Q: What chemical problem does this site pose for a binder?

A: The target, an RCK C-terminal domain-containing protein from Salinicoccus roseus, presents hydrophobic strand residues bordered by acidic and basic side chains. A binder must cover the greasy surface while accommodating those charges. All structures and effects on binding here are computational calls from a structure prediction model, not measurements.

Q: The target sequence is: MKEQVLPGIGTKYSLTTLDGLNIVIVLHTNGKRELYIVNEDEDVDYNVALTSDEAKDIGLKLIDINHDTIDEAEFERFNIFRKKKVMDWIKVRKGAPVSGLTIGEAEDRSKAEISIVSVNRDEDILPRPDASFGIMEGDVLLVVGEYDAIIEFEERCKSGHG

The starting minibinder, 79 residues long, is: MSLDKIKRVVMEDSEGKPFTLVISEYGFILLTKKGKIVFEAYNEEVSQFIFGTFNSGDEKKIQKVKEILVAVYEKYKDQ

The predicted pose of the binder on its target:
Amino acid sequence: MKEQVLPGIGTKYSLTTLDGLNIVIVLHTNGKRELYIVNEDEDVDYNVALTSDEAKDIGLKLIDINHDTIDEAEFERFNIFRKKKVMDWIKVRKGAPVSGLTIGEAEDRSKAEISIVSVNRDEDILPRPDASFGIMEGDVLLVVGEYDAIIEFEERCKSGHG
Amino acid sequence: MSLDKIKRVVMEDSEGKPFTLVISEYGFILLTKKGKIVFEAYNEEVSQFIFGTFNSGDEKKIQKVKEILVAVYEKYKDQ
């Protein structure tokens, strides 16, 4: 993609597809993404604002191509990415399903293995929380696991409504 | 100007065996004594937290972060 800094706004990325359409992404300094589809006449056919999470989901789906269309090295790198261990901060939102669970309960409910290796509460760092430690709204959890497991766990830390 | 932007910290696992953290603002790696990569992460928020902690001079915070990294190392060292 071609890259252009937009002072005070963010960074613009663009490419032209084989069919002659321009795809333009503006990454704002606040982390929001804008996606534009620009036709051959340079008119904007569509534009959409995406959150960071929406952009991540779309990006992962766009690179999810079957191995019959890519060489084995590219397919192996893609599979390694999906299996890669990650470490991320996850905030426990108001009404989250994990709120009120112990560390052990929250980890046991994960479909794939994750580990909560720290809890930040009221600016205090609580390393290696015991399995009986109670999770509360407002906690910031430091979690390790495979990428897909972390994404699934993060959903259980978001505000729930049935 | 030629300051090292990468920090190396030797720690001990629960059995007293050494392992090494290699940390920058952009990512970190946990290595066995022989140099095998046990864990690597490129999350900037987490990496800046760890890097900043080891450069802070706050020994209480440093010890807490070491405990976190020991837990991560123990989880993955045999995988």
């Amino acid at each position: 993609m071609k890259e252009q800094v937009l002072p005070g706004i963010g960074t613009k990325y663009s490419l032209t597809t084989l069919d002659g359409l321009n795809i333009v992404i503006v990454l704002h300094t606040n982390g929001k993404r804008e996606l534009y589809i620009v036709n051959e006449d340079e008119d904007v056919d569509y534009n959409v604002a995406l959150t960071s999470d929406e952009a991540k989901d779309i990006g992962l789906k766009l690179i999810d191509i079957n191995h019959d269309t890519i060489d084995e090295a590219e397919f192996e790198r893609f599979n390694i990415f999906r299996k890669k261990k990650v470490m991320d901060w996850i905030k426990v939102r108001k009404g989250a399903p994990v709120s009120g669970l112990t560390i052990g309960e929250a980890e046991d409910r994960s479909k794939a293995e994750i580990s909560i290796v720290s809890v930040n509460r009221d600016e205090d760092i609580l390393p290696r929380p015991d399995a009986s430690f109670g999770i509360m709204e407002g906690d910031v959890l430091l979690v390790v696991g495979e990428y897909d497991a972390i994404i699934e766990f993060e959903e259980r830390c978001k505000s729930g409504h049935g | 100007m030629s300051l090292d932007k990468i920090k190396r910290v030797v720690m001990e696992d629960s059995e007293g065996k050494p392992f090494t953290l290699v940390i920058s603002e952009y990512g970190f790696i946990l290595l066995t004594k022989k140099g095998k990569i046990v864990f690597e992460a490129y999350n900037e928020e987490v990496s800046q937290f760890i890097f900043g902690t080891f450069n802070s001079g706050d020994e209480k915070k440093i010890q807490k972060v070491k405990e976190i990294l020991v837990a991560v190392y123990e989880k993955y060292k045999d995988q």

How do they meet?

A: The binder offers two helices and part of a sheet. Its first helix lies against the target's Met87, Asp88 and Trp89, while its second reaches the target's Val117, Ile125 and Pro127. This is the current lead, and every change applies to the binder.

Q: What does p.Glu67Gln do in the second helix?

A: It is predicted to be harmless, with no gain. Like the glutamate, Gln67 rests against the target's Pro127, and it also reaches Arg128 as the binder repositions. The negative charge appears dispensable, and the current lead stays.

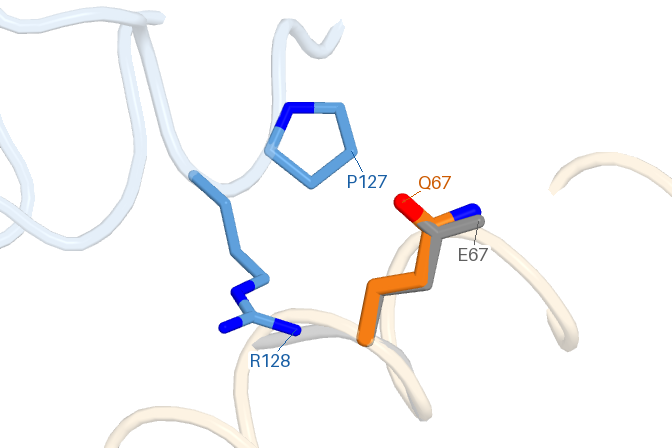
The p.Glu67Gln change beside Pro127 and Arg128, with the old side chain gray, the new one orange and target residues blue. Throughout, dashed lines are the polar contacts of just the one model drawn; the discussion ignores those that don't recur across predictions.

Q: And p.Lys75Leu, further along that helix?

A: This is expected to enhance affinity, and it becomes the current lead. Lys75 forms a salt bridge with the target's Glu113 and contacts Ser115 and Val144. Leucine keeps only Ser115, in an adjusted pose. Lost contacts don't explain a gain, though a nonpolar side chain may be cheaper to bury here.

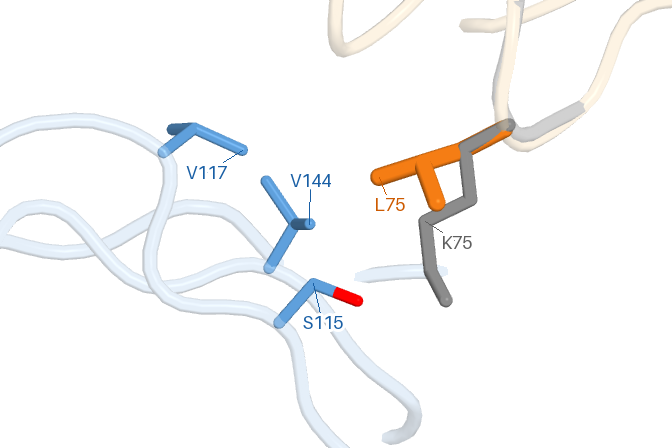
The p.Lys75Leu change with the target's Ser115, Val117 and Val144.

Q: What about p.Phe39Glu, p.Val46Leu and p.Lys64Trp together?

A: The design is far less likely to bind, by the model, which cannot place it reliably. In the current lead, Phe39 lies against the target's Lys85 and Met87, Val46 sits among Met87, Asp88, Trp89 and Leu142, and Lys64 pairs with Asp124. Any of these could be the sensitive spot.

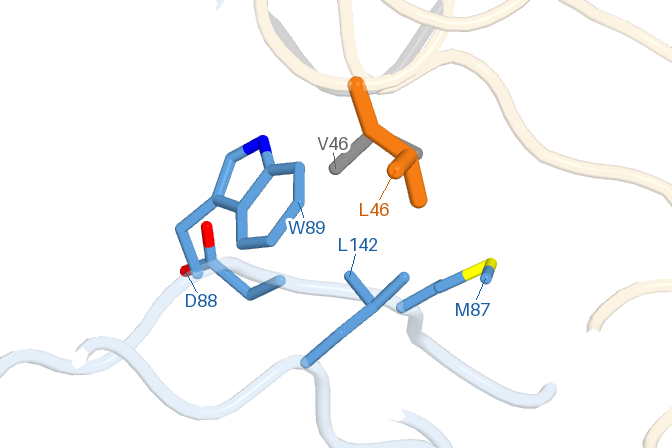
The p.Val46Leu change, overlaid on the earlier pose, with the target's Met87, Asp88, Trp89 and Leu142.

Q: How do p.Ile6Pro, p.Ser14Asp and p.Val46Ile fare?

A: They are predicted to improve binding, and all enter the current lead. Loop position 6 has no lasting target contact either way. Asp14, also in a loop, gains a salt bridge with the target's Arg128 where serine had no steady partner. Ile46 keeps valine's neighbors, and as the binder resettles, its Glu45 meets the target's Trp89. The charge pairing is a plausible contributor, but it is not isolated.

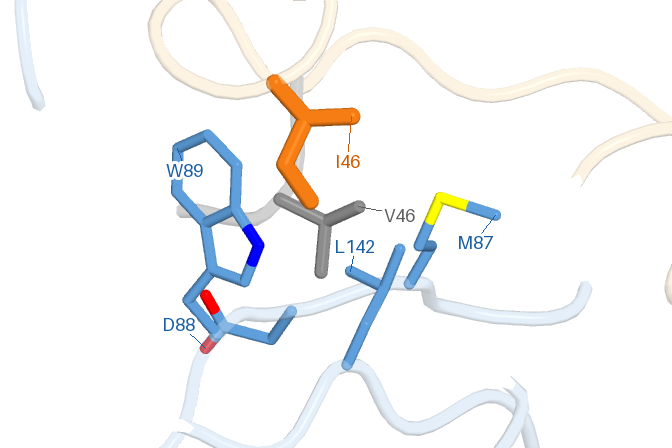
The p.Val46Ile change among the target's Met87, Asp88, Trp89 and Leu142.

Q: What follows from p.Phe28Gln and p.Phe39Met, in the third and fourth strands?

A: The pair is expected to enhance affinity and is carried forward in the current lead. Both phenylalanines touch the target's Met87. Gln28 leaves the interface, and Met39 retains only Lys85. In the new arrangement, binder Ile29 takes up Met87 and binder Ile37 reaches the target's Ile80 and Lys83. Removing bulky rings may let the sheet fit more closely.

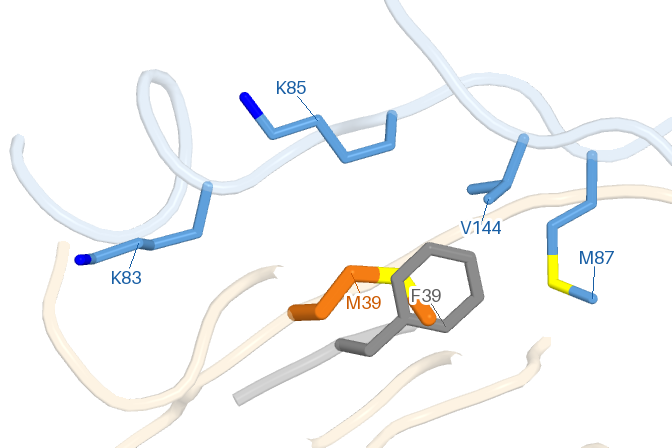
The p.Phe39Met change with the target's Lys83, Lys85, Met87 and Val144.

Q: Next come p.Glu40Lys, p.Lys61Leu and p.Lys64Ala.

A: These are predicted to impair binding severely. Glu40, in the fourth strand, makes backbone hydrogen bonds with the target's Lys83 and Lys85; Lys40 only grazes Lys85, perhaps repelled by like charge. In the second helix, Leu61 loosens lysine's hold on the target's Ile125, and Ala64 gives up the Asp124 salt bridge and a hydrogen bond to Ile125's backbone. The blame cannot be divided.

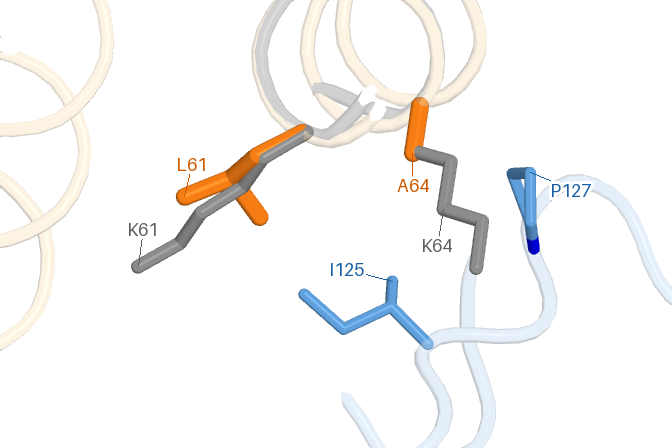
The p.Lys64Ala and p.Lys61Leu changes near the target's Ile125 and Pro127.

Q: What happens with p.Pro6Val, p.Ile46Val and p.Glu67Gln?

A: Predicted binding is about the same, so the current lead stays. Position 6 remains uninvolved, Val46 meets the same target residues as isoleucine, and Gln67 again adds Arg128. Either beta-branched side chain seems acceptable at 46.

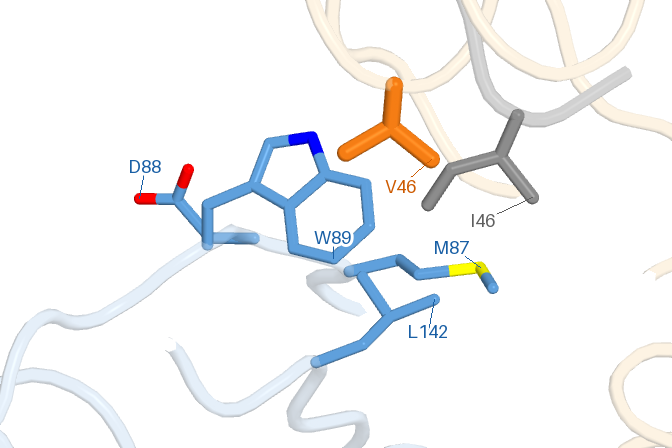
The p.Ile46Val change with the target's Met87, Asp88, Trp89 and Leu142.

Q: And p.Glu74Lys with p.Tyr76His, late in the second helix?

A: Together they are expected to reduce affinity sharply. Glu74 just brushes the target's Arg128, and lysine brings a like charge close to it. His76 keeps tyrosine's contact with the target's Lys85 but loses Val144. Repulsion, thinner packing or both could be responsible.

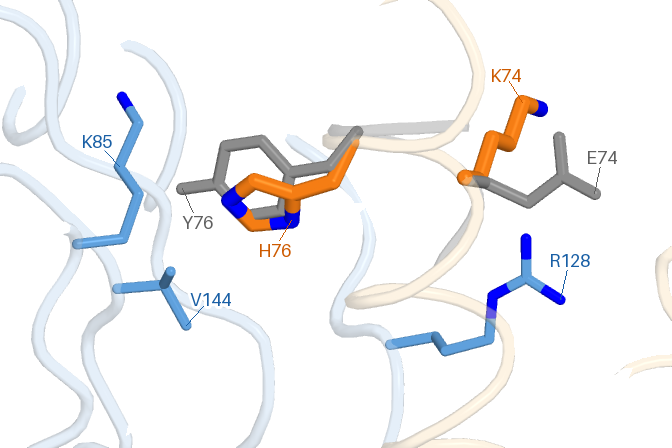
The p.Tyr76His and p.Glu74Lys changes with the target's Lys85, Arg128 and Val144.

Q: What does p.Val38Leu do in the fourth strand?

A: It is predicted to be harmful. Val38 has only a glancing contact with the target's Lys83, Leu38 has no steady one, and neighboring binder Ile37 loses the target's Ile80. The contacts explain little; valine's preference for strands may help hold this edge in shape.

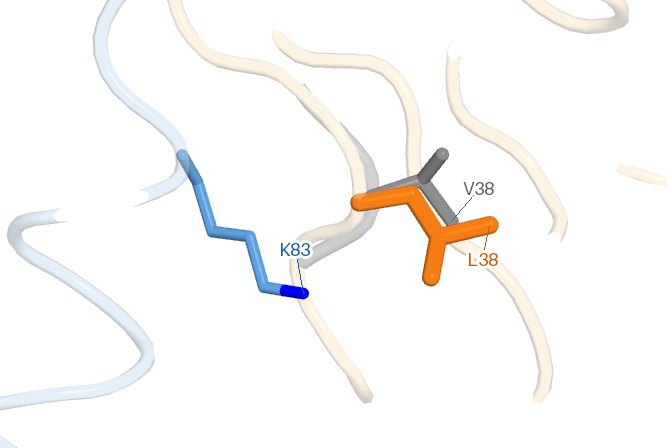
The p.Val38Leu change near the target's Lys83.

Q: How about p.Lys64Phe alone?

A: By the model, this design is much less likely to bind. The ring keeps lysine's contacts with the target's Ile125 and Pro127, but can neither pair with Asp124 nor donate a hydrogen bond to Ile125's backbone. This suggests that the charged tip matters, consistent with the designs containing tryptophan or alanine here.

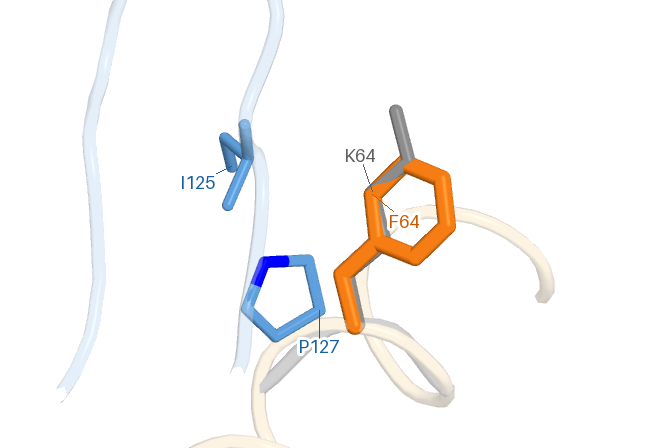
The p.Lys64Phe change against the target's Ile125 and Pro127.

Q: What of p.Lys61Pro and p.Ile68Val, both in the second helix?

A: They are expected to reduce affinity. Pro61 loses lysine's contact with the target's Ile125, and proline can disturb a helix. The shorter Val68 still meets the target's Ser118 and Pro127 but no longer Val117. Either loss could matter.

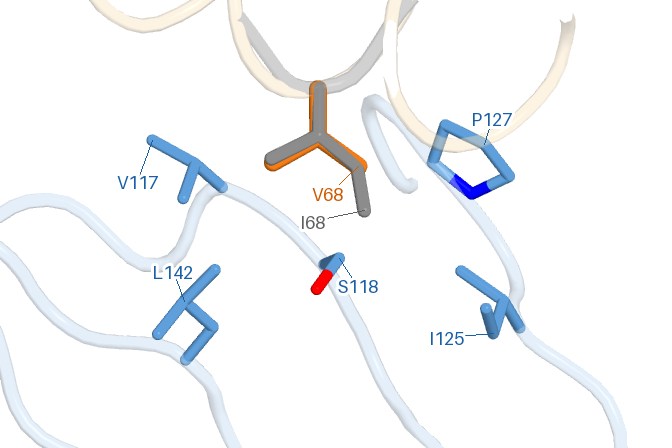
The p.Ile68Val change with the target's Val117, Ser118, Ile125, Pro127 and Leu142.

Q: And p.Glu45Asn with p.Tyr76Trp?

A: A large loss of affinity is predicted. In the first helix, Asn45 scarcely reaches the target's Trp89, which glutamate leans on. Trp76 keeps tyrosine's partners, the target's Lys85 and Val144, but the binder moves and its Glu40 loses the backbone bond to Lys83. The larger ring might displace the strand, though neither change is isolated.

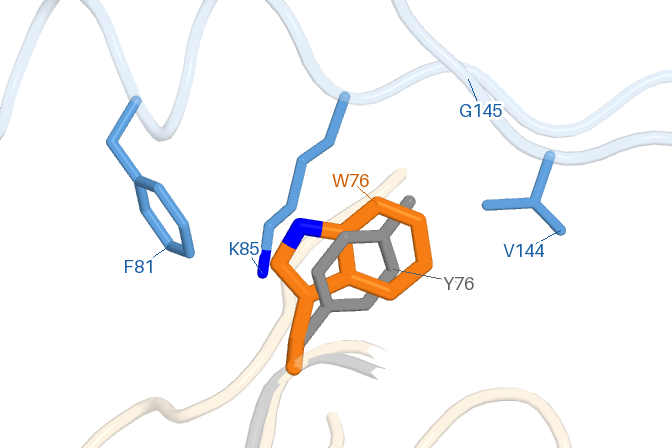
The p.Tyr76Trp change with the target's Phe81, Lys85, Val144 and Gly145.

Q: What do p.Val38Glu and p.Met39Trp do to the fourth strand?

A: They are predicted to impair binding. Glu38 finds no stable partner, even though valine lies near the target's Lys83. Trp39 trades methionine's contact with Lys85 for the target's Val86 and Met87. Binder Ile29 and Ile37 lose their target contacts, so added bulk may be undoing the sheet's fit.

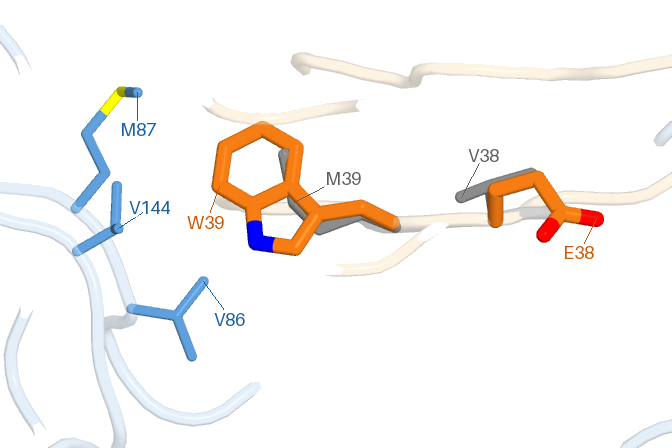
The p.Met39Trp and p.Val38Glu changes with the target's Val86, Met87 and Val144.

Q: What about p.Val38Gln with p.Glu45Ile?

A: The model makes binding far less likely. Gln38 skims the target's Ser14 instead of Lys83, while Ile45 keeps glutamate's contact with the target's Trp89. The binder slips, and its Ile29 and Ile37 again disengage. Losing valine may unsettle the strand, but position 45 could share responsibility.

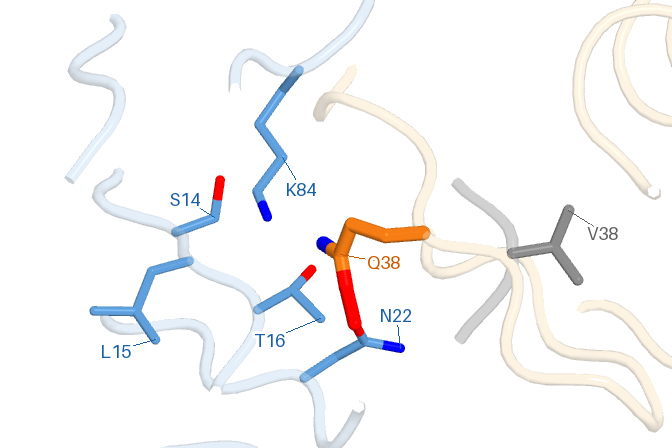
The p.Val38Gln change with the target's Ser14, Leu15, Thr16, Asn22 and Lys84.

Q: How does p.Tyr76Phe fare?

A: It is predicted to be harmful. Phenylalanine lacks only the hydroxyl and still contacts the target's Lys85 and Val144, although binder Ile37 loses the target's Ile80. The hydroxyl may suit this partly polar spot, but no hydrogen bond is identified to account for it.

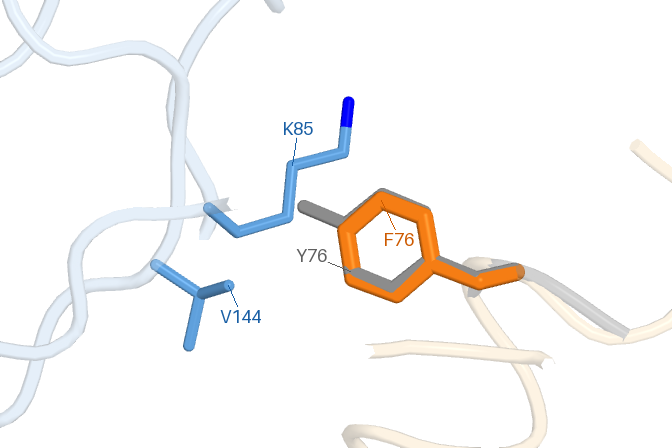
The p.Tyr76Phe change beside the target's Lys85 and Val144.

Q: And p.Glu67Gln with p.Gln79Val?

A: Affinity is expected to be essentially unchanged, and the current lead stays. Gln67 again adds the target's Arg128 to Pro127. At the binder's tail, Val79 gives up Gln79's backbone hydrogen bond to the target's Lys83 and barely reaches it. That terminal bond appears to contribute little.

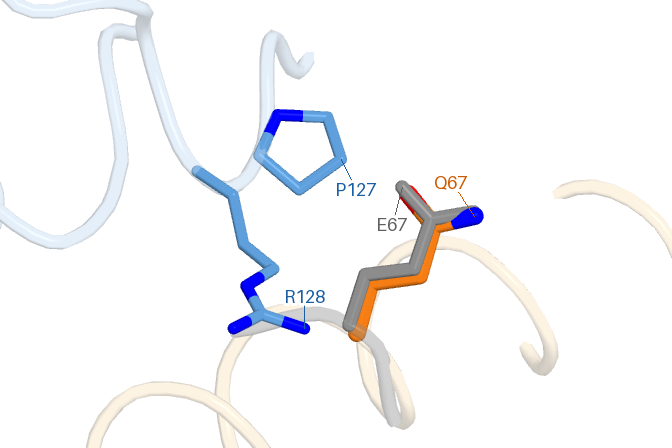
The p.Glu67Gln change with the target's Pro127 and Arg128.

Q: What does p.Ile46Gln do in the first helix?

A: It is predicted to impair binding greatly. Glutamine hydrogen-bonds to the target's Trp89 and stays against it, but abandons isoleucine's contacts with Met87, Asp88 and Leu142. The binder shifts, loosening its fourth strand too. A polar bond apparently cannot replace filling this largely hydrophobic patch.

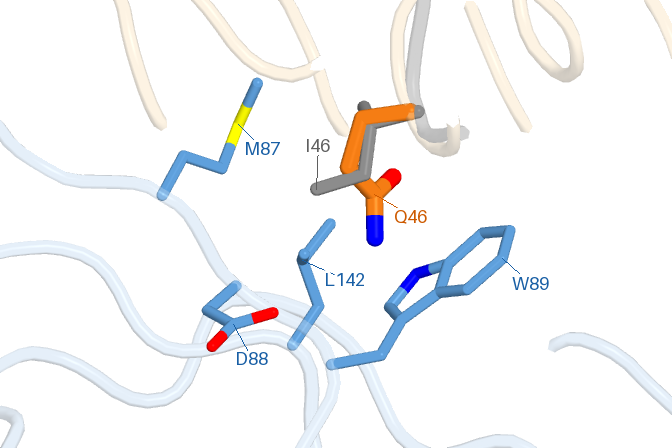
The p.Ile46Gln change with the target's Met87, Asp88, Trp89 and Leu142.

Q: And p.Ala41Asp, in the fourth strand?

A: This is expected to reduce affinity substantially. Ala41 sits against the target's Met87. Aspartate instead touches Val86 and hydrogen-bonds to Met87's backbone, while the displaced binder loses its contacts from Ile37 to Ile80 and Lys83, and from Met39 to Lys85. A larger, charged group probably fits poorly where a methyl sat.

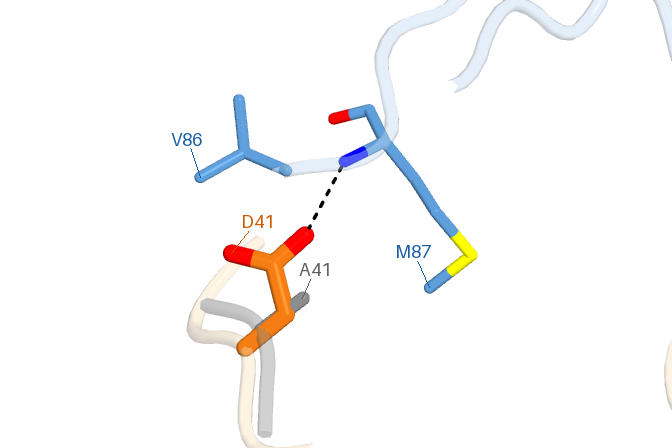
The p.Ala41Asp change with the target's Val86 and Met87.

Q: Which design is best overall?

A: The one combining p.Lys75Leu, p.Ile6Pro, p.Ser14Asp, p.Val46Ile, p.Phe28Gln and p.Phe39Met. It has a confidently modelled interface and is predicted to bind far better than the start.

Its sequence is: MSLDKPKRVVMEDDEGKPFTLVISEYGQILLTKKGKIVMEAYNEEISQFIFGTFNSGDEKKIQKVKEILVAVYELYKDQ

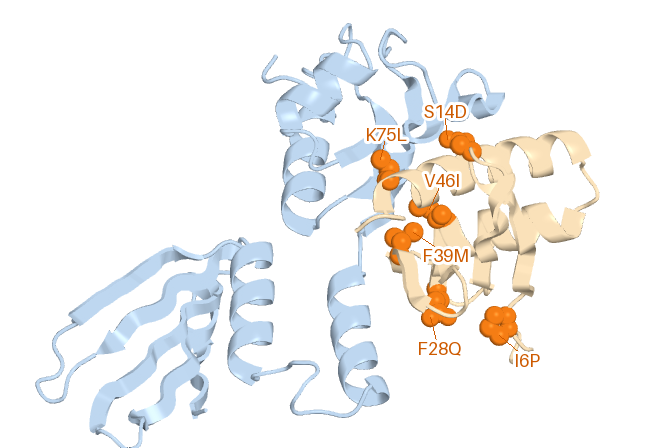
The final complex, with the target pale blue, the binder pale orange and side chains that differ from the start as orange spheres.

Q: So what does this target want from a binder?

A: The predictions favor isoleucine or valine at binder position 46, against the target's Met87, Trp89 and Leu142, and lysine at 64, pairing with the target's Asp124 and Ile125 backbone. They prefer leucine to lysine at 75, and tyrosine to phenylalanine at 76.

They also favor a close-fitting fourth strand, with valine at 38, alanine at 41 and the backbone of Glu40 bonded to the target's Lys83 and Lys85. Support for binder Asp14 opposite the target's Arg128, and for Gln28, Met39 and Ile68, comes only from combined changes. Positions 6, 67 and 79 appear tolerant.

The predictions argue against polar replacements at 41 or 46, even ones that add hydrogen bonds, and against removing the charge at 64. More tentatively, they disfavor bulky rings at 39 and new lysines facing the target's basic residues.